# Shaping a nanobody interface against a Bacteroidota sorting domain protein

The target was a secretion system C-terminal sorting domain-containing protein from Bacteroidota, and the sequence used may represent a single domain of it. The site comprised several strands and their adjoining loops, offering an accessible stretch of backbone with hydrophobic side chains nearby.

Target sequence: MSTAISVYPNPFDHFIQIELTCAENRDCIILLADLKDNRIIRMLGAGLEKGVNKIPLDDLQSLQLGEYQLDIKDPTGESIYETMLIKQ

Starting nanobody, numbered sequentially along the chain: QVQLQESGGGLVQPGGSLRLSCAASGFTVSDYVMYWVRQAPEKGLEWVSTIWLGSGRTYYKDSVKGRFTVSRDNAKNTLYLQMNSLKPEDAAQYYCAKLGYISRKYRREDFSRGQGTQVTVSS

The predicted pose of the binder on its target:
Amino acid sequence: MSTAISVYPNPFDHFIQIELTCAENRDCIILLADLKDNRIIRMLGAGLEKGVNKIPLDDLQSLQLGEYQLDIKDPTGESIYETMLIKQ
Amino acid sequence: QVQLQESGGGLVQPGGSLRLSCAASGFTVSDYVMYWVRQAPEKGLEWVSTIWLGSGRTYYKDSVKGRFTVSRDNAKNTLYLQMNSLKPEDAAQYYCAKLGYISRKYRREDFSRGQGTQVTVSS
């Protein structure tokens, strides 16, 4: 049972688009954190529908330059997807 | 409008217990994913526990599984964290947090947390 995930742009400036293609309705948790100190930038529960889901993380212009971790977890706590994103 | 107020912190010996409370106003706790996070001095925020909207399924960081229990009292609109078998590494400022929620029909991105309550574990 897999969910296809694409995250762009990377590097990012003011937004990140998360695209998730789901075989069935499901829930997840989306976490964006600063890798320098693990400071949490965004933390969202998400209700996903079967098909393509496009979830923007907006208003990121003020973030300090550097490396960020995007983690997408199912509600049981298991990571579905992890990636490092670079703020420029 | 949204307010979260943590309480119940204090000084405890290793192996001791504390119960943290998070009184919420301006929203209904059971309608949102709620977190407990913590921050030790000069460190970033660390996730501790989650309680899901609706059904109230719970999730825990591996290092606190079996020792911490998150719960909520919907009648009091209050979130709790029962902490047992406390260790020095659990010492931190603890915050409850309301996560945003996004679905195809619904978009709430606001992350909110309270001012926190201090947990200190003496050796």

All structures and binding effects described here were computed, and would need to be confirmed by experiment. In the starting model, G100 and I102 in the binder's CDR3 formed backbone hydrogen bonds with the target strand running from M43 to G47, while CDR1 and CDR2 lay over the area around target I29 and P75. Each candidate added one mutation to the working design, the best design up to that point, and was compared with it.

## The CDR3 loop

The first candidate changed Y to V at position 106, a CDR3 site where the tyrosine had no stable contact with the target. The change increased the binder's predicted affinity and was carried forward. The valine made no lasting contact either, so direct interactions did not explain the gain.

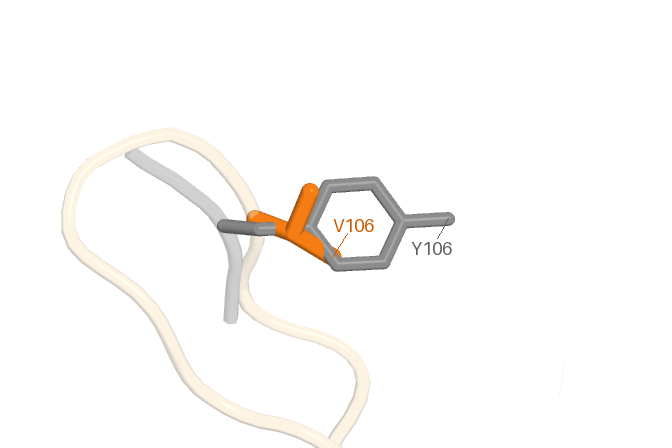
Y to V at binder position 106, with the old side chain in gray and the new in orange; target residues, blue in the close-ups, are too distant to appear here. Here and below, any dashes link polar atoms that lie close in one sampled model; the text goes by what most predictions agree on, which may be fewer bonds.

The next mutation was I to V at position 102, where the isoleucine lay against target L44 and I55 and its backbone bonded to G45 and G47. In predicted binding, this variant outperformed the working design, which it replaced. The valine retained the backbone bonds and the I55 contact, and touched target A46 instead of L44. A shorter side chain that still favors strand geometry may have fitted this pairing more comfortably.

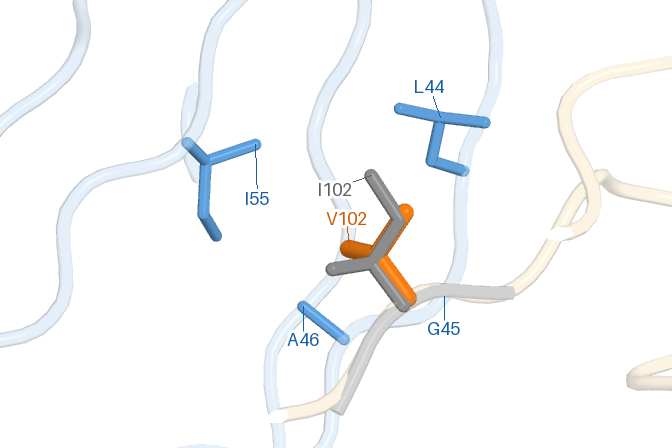
I to V at binder position 102, beside target L44, G45, A46 and I55.

R was then changed to V at position 107, where the arginine rested on target P56 and hydrogen-bonded to its backbone. The computed outcome for binding was a steep decline. The valine had no persistent contact with the target, probably because it was too short to reach P56 and had no side-chain hydrogen-bond donor.

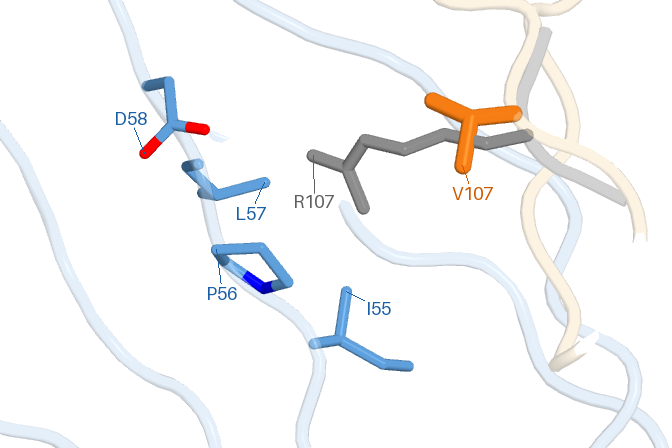
R to V at binder position 107, near target I55, P56, L57 and D58.

Another candidate carried D to G at position 110, replacing an aspartate that did not consistently touch the target. Modelled recognition of the target was better, and the glycine joined the working design. It formed no stable contact itself, but binder Y101 gained packing against target G47. Greater backbone freedom or the removal of a charge may have helped the loop settle.

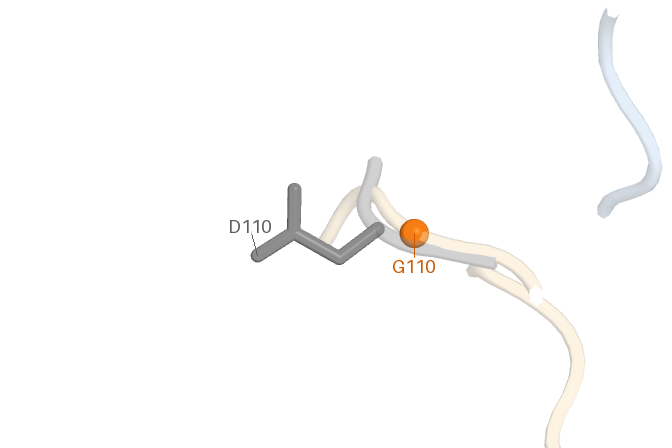
D to G at binder position 110, with no target residue near enough to be drawn.

R to I at position 107 replaced the arginine that packed against and hydrogen-bonded to target P56. Assessed against the target, the variant showed a large loss in predicted affinity. The isoleucine found no steady partner, and a new contact between binder W52 and target G45 did not compensate. Being slightly larger than valine apparently did nothing to replace the arginine's polar tip.

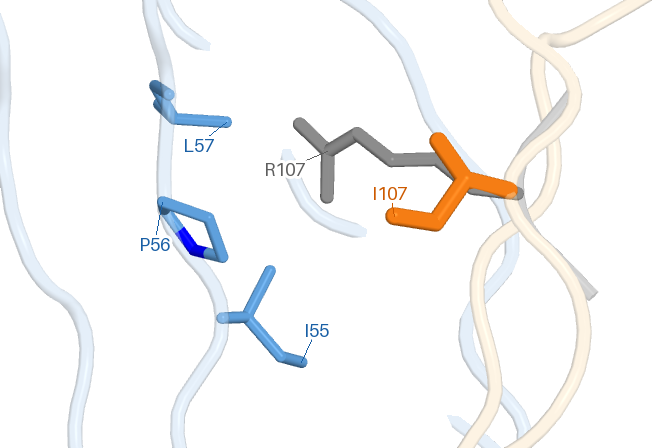
R to I at binder position 107, near target I55, P56 and L57.

## Side chains flanking the paired strand

In CDR1, Y was changed to W at position 35, where the tyrosine sat against target I29 and M43. When this mutation was introduced, predicted binding was weakened. The tryptophan touched the same residues, which suggested that its larger ring system added bulk that fitted less well and reached no new partner.

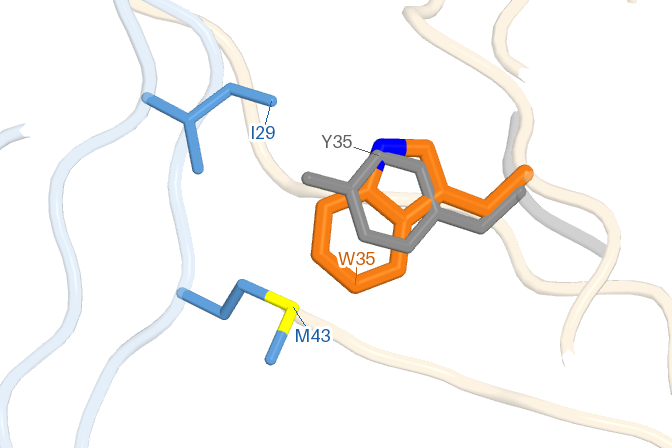
Y to W at binder position 35, beside target I29 and M43.

F to T at position 111 replaced a CDR3 ring that lay on target I40 and M43. The change sharply decreased computed affinity. The threonine hydrogen-bonded to the M43 backbone, but the ring's packing was gone. Binder L99 also lost contact with target I29, and binder G100 and R107 lost their hydrogen bonds to target M43 and P56, respectively. Although binder Y59 gained a hydrogen bond to target D27, the small polar residue seemed to leave much of CDR3 poorly supported.

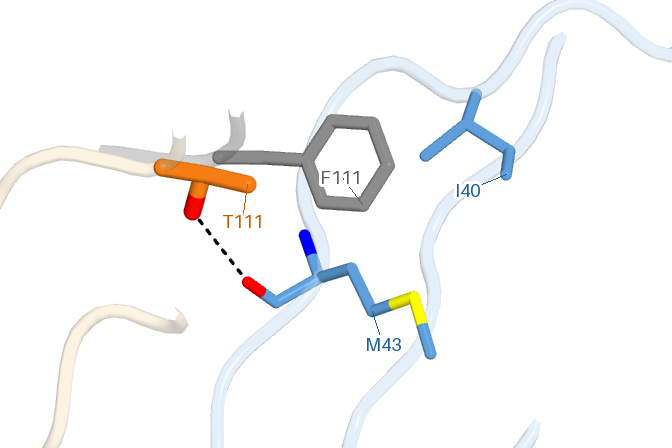
F to T at binder position 111, beside target I40 and M43.

The following candidate carried R to P at position 104, where the arginine leaned against target E49. Its modelled binding fell short of the working design's. The proline still touched E49, and binder W52 gained contact with target G45. The loss of a positive charge beside the glutamate was a plausible cause, although proline's constrained backbone could also have contributed.

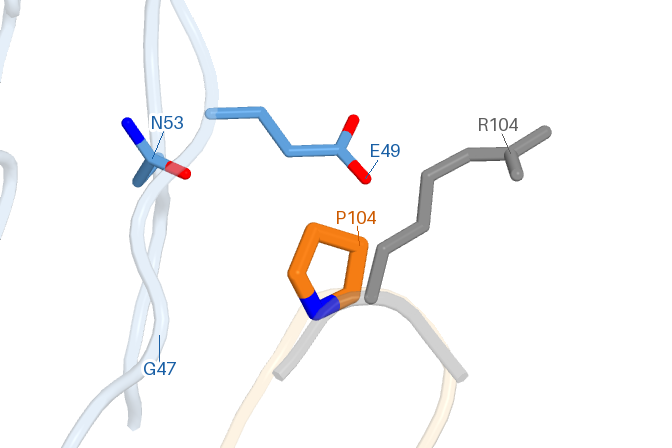
R to P at binder position 104, near target G47, E49 and N53.

## CDR2 and the outer contacts of CDR3

In CDR2, T was changed to W at position 50, where the threonine only grazed target P75. The predicted result was a decline in binding. The tryptophan packed against target I29, M43 and P75 and hydrogen-bonded to the P75 backbone, while binder Y35 lost its contact with I29. The new ring may have competed with Y35 for the same surface, so that its added contacts brought no net benefit.

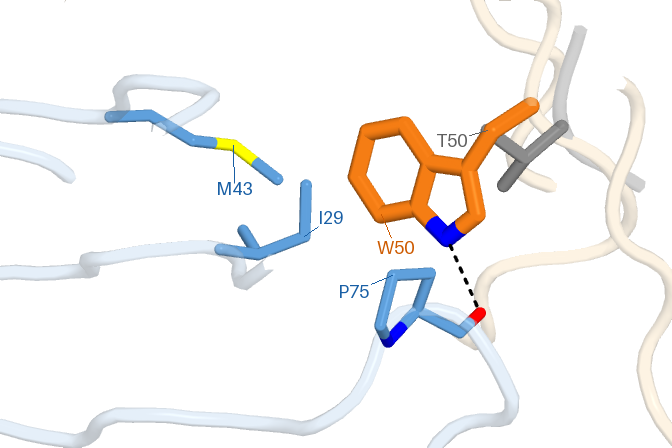
T to W at binder position 50, beside target I29, M43 and P75.

W to V at position 52 replaced a tryptophan that lay across target D27, I29 and P75 and hydrogen-bonded to D27. In this variant, predicted recognition of the target was far poorer. The modelling gave no reliable bound arrangement, so the valine's contacts could not be described. Presumably a small aliphatic group could supply neither the indole's broad surface nor its hydrogen bond.

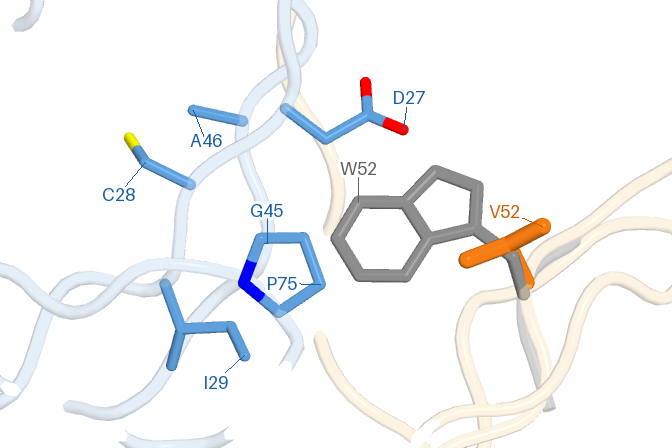
W to V at binder position 52, with target D27, I29, G45 and P75 among the residues drawn.

Back in CDR3, R to L at position 107 again replaced the arginine that engaged target P56 and its backbone. The variant registered a loss in computed affinity, though a milder one than valine or isoleucine had produced. The leucine likewise held no stable contact, while binder W52 picked up target G45. The missing P56 interaction probably underlay all three losses, but the contacts did not show why leucine cost less.

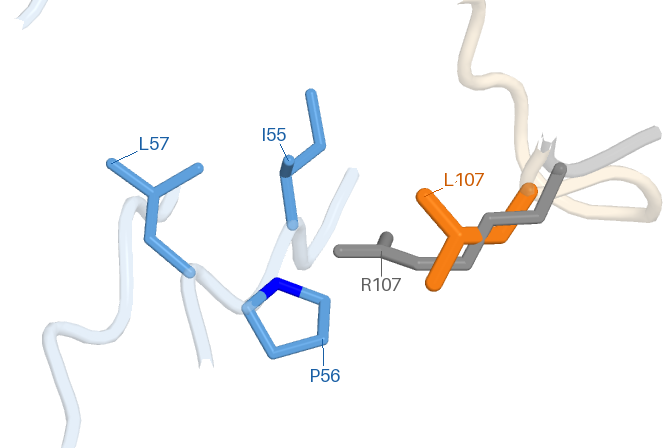
R to L at binder position 107, near target I55, P56 and L57.

Y to V at position 59 altered a CDR2 residue that rested on target P75. With this mutation in the working design, modelled binding was weakened. The valine touched both P75 and T76, and binder R57 also came against P75, so the pattern of contacts did not account for the decline. One possibility was that a flat aromatic face suited the proline ring better than a small branched group did.

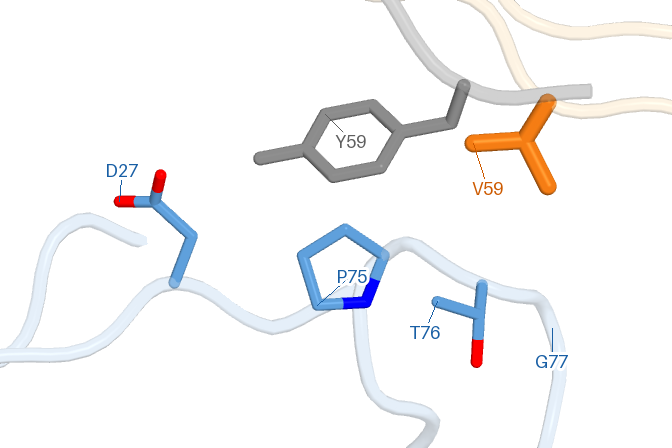
Y to V at binder position 59, near target D27, P75, T76 and G77.

R to G at position 104 exchanged the arginine lying against target E49 for a residue with no side chain. This change decreased the expected affinity. The glycine only brushed target G47 and E49, although binder S103 gained a hydrogen bond to the G47 backbone. Together with the proline result, this suggested a preference for a long, positively charged side chain beside E49.

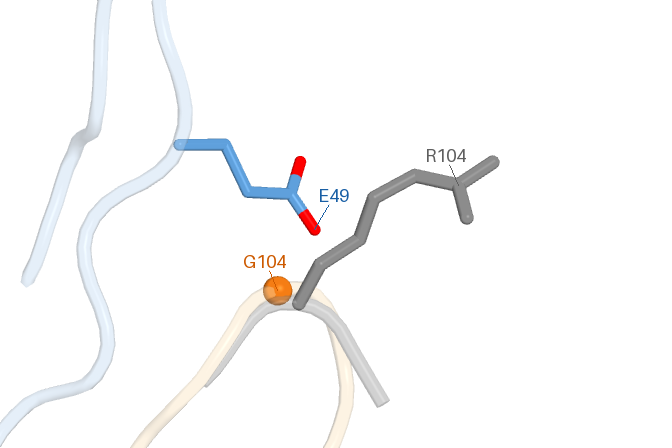
R to G at binder position 104, near target E49.

The next candidate carried W to M at position 52, where the indole covered target D27, I29 and P75 and donated a hydrogen bond to D27. In predicted binding, it greatly underperformed the working design. The methionine retained only the packing against D27. A flexible hydrophobic chain thus appeared, like valine, to be an inadequate substitute for a wide ring bearing a donor group.

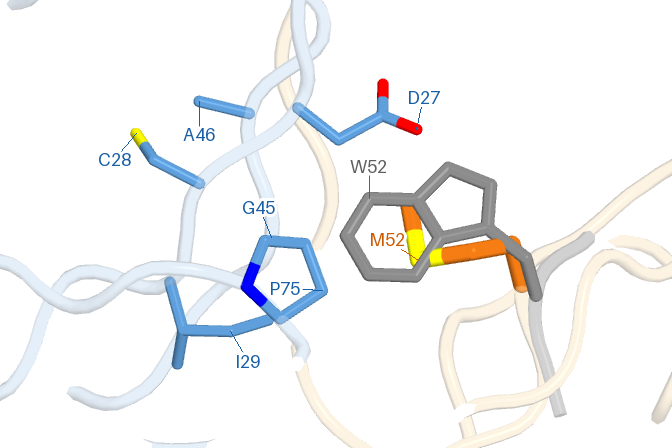
W to M at binder position 52, with target D27, I29, G45 and P75 among the residues drawn.

## CDR3 along target residues I40 to G47

F was changed to I at position 111, where the phenylalanine spanned target I40 and M43. The computed outcome was a decline in binding. The isoleucine kept M43 but no longer reached I40, while binder W52 gained contact with target G45. Preserving some hydrophobic packing may explain why it was less damaging than threonine.

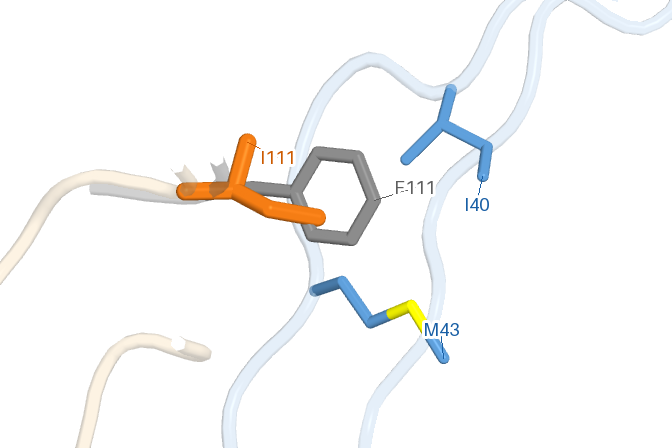
F to I at binder position 111, beside target I40 and M43.

Y to L at position 101 replaced a tyrosine that lay along target G45, A46 and G47 and hydrogen-bonded to the G47 backbone. Modelled recognition of the target was much poorer. The leucine made only glancing contact with target L44 and G45, and binder S103 lost its packing on G47. New contacts from binder W52 to target G45 and from binder Y59 to target D27 did not offset this. Glycine and alanine leave a strand's surface flat and exposed, and an aromatic ring probably covered it better than a branched chain.

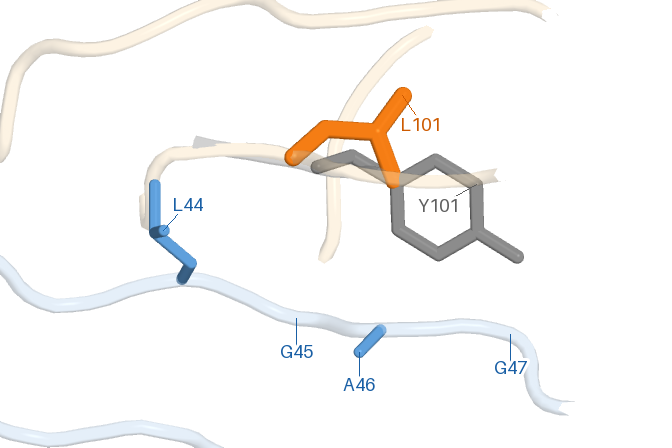
Y to L at binder position 101, beside target L44, G45, A46 and G47.

F to Y at position 111 added a hydroxyl to the ring resting on target I40 and M43. Evaluated against the target, this variant showed a gain in predicted affinity and became the working design. The tyrosine kept both contacts, consistent with a preference for an aromatic ring here. No new hydrogen bond to the target appeared, leaving the hydroxyl's benefit unexplained.

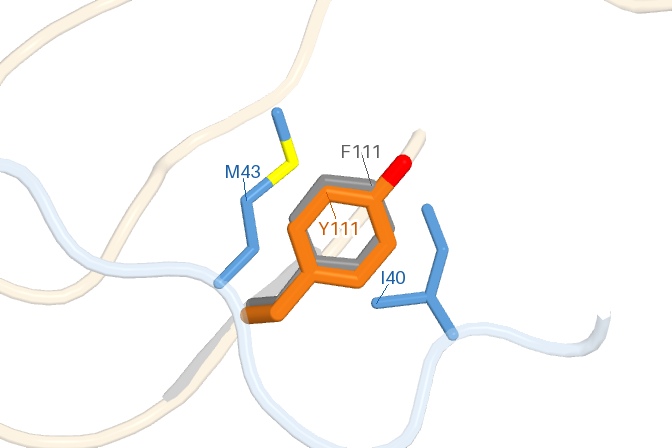
F to Y at binder position 111, beside target I40 and M43.

Y to T at position 101 replaced the tyrosine that covered target G45 to G47 and bonded to the G47 backbone. When it was introduced, predicted binding was severely weakened. The threonine scarcely reached target L44 and G45. Binder Y59 and S103 lost their packing on target T76 and G47, respectively, and binder R104 lost a hydrogen bond to the backbone of target V52. In return, binder V33 met target G45 and binder Y59 bonded to target D27. As with leucine, the likely cause was loss of the ring over the strand.

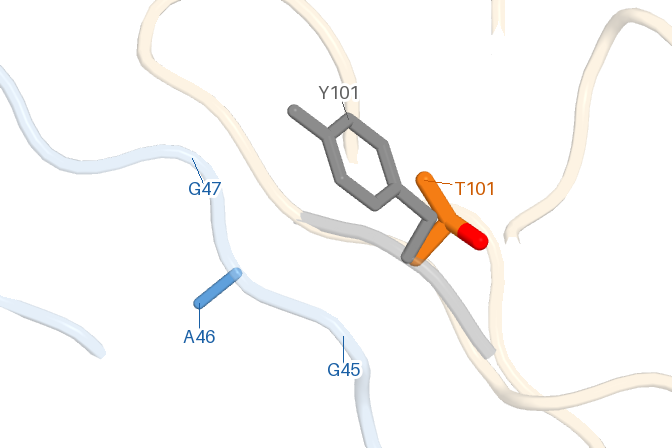
Y to T at binder position 101, beside target G45, A46 and G47.

S to N at position 103 enlarged a small polar residue that touched target G47. The change did not appreciably alter predicted affinity and was not carried forward. The asparagine made the same contact, suggesting that its amide was accommodated but added little.

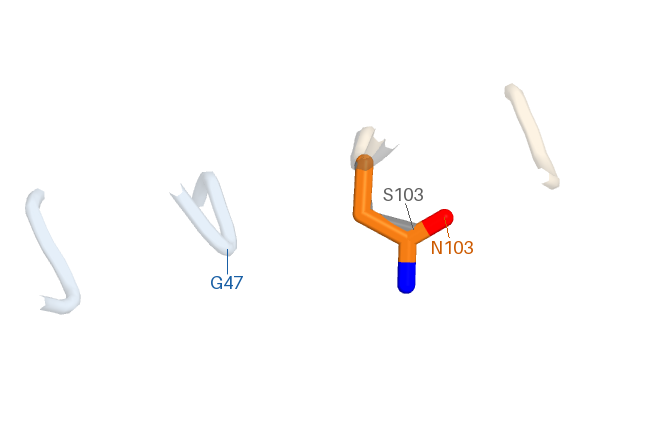
S to N at binder position 103, beside target G47.

## The interface as a whole

The best design overall combined Y to V at position 106, I to V at position 102, D to G at position 110 and F to Y at position 111. Its predicted binding was far better than that of the starting nanobody, and its interface was modelled with confidence.

Final sequence: QVQLQESGGGLVQPGGSLRLSCAASGFTVSDYVMYWVRQAPEKGLEWVSTIWLGSGRTYYKDSVKGRFTVSRDNAKNTLYLQMNSLKPEDAAQYYCAKLGYVSRKVRREGYSRGQGTQVTVSS

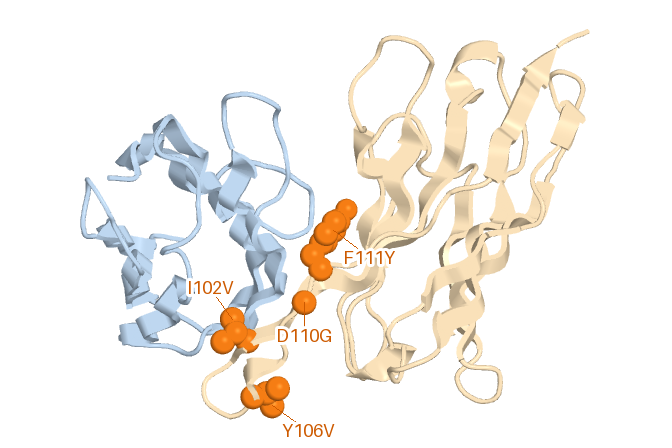
The final complex, with the target in pale blue, the binder in pale orange and the side chains that differ from the start as orange spheres.

The predictions favored a binder whose CDR3 backbone paired with target M43 to G47 through positions 100 and 102, with valine preferred to isoleucine at 102. Around this pairing they favored aromatic binder residues: Y101 over the flat stretch from target G45 to G47, W52 across D27, I29 and P75, and tyrosine, ahead of phenylalanine, at 111 against I40 and M43. Tyrosine was also preferred to the alternatives tried at binder positions 35 and 59. Arginines suited the outer contacts, with binder R104 beside target E49 and, more critically, binder R107 reaching the backbone of target P56.

Away from direct contact, the predictions favored valine at binder position 106 and glycine at 110, while the contact at 103 accepted serine or asparagine. They argued against replacing the interface rings or arginines with aliphatic or small residues, and against introducing tryptophan at 35 or 50, where the neighboring hydrophobic surface of the target was already occupied.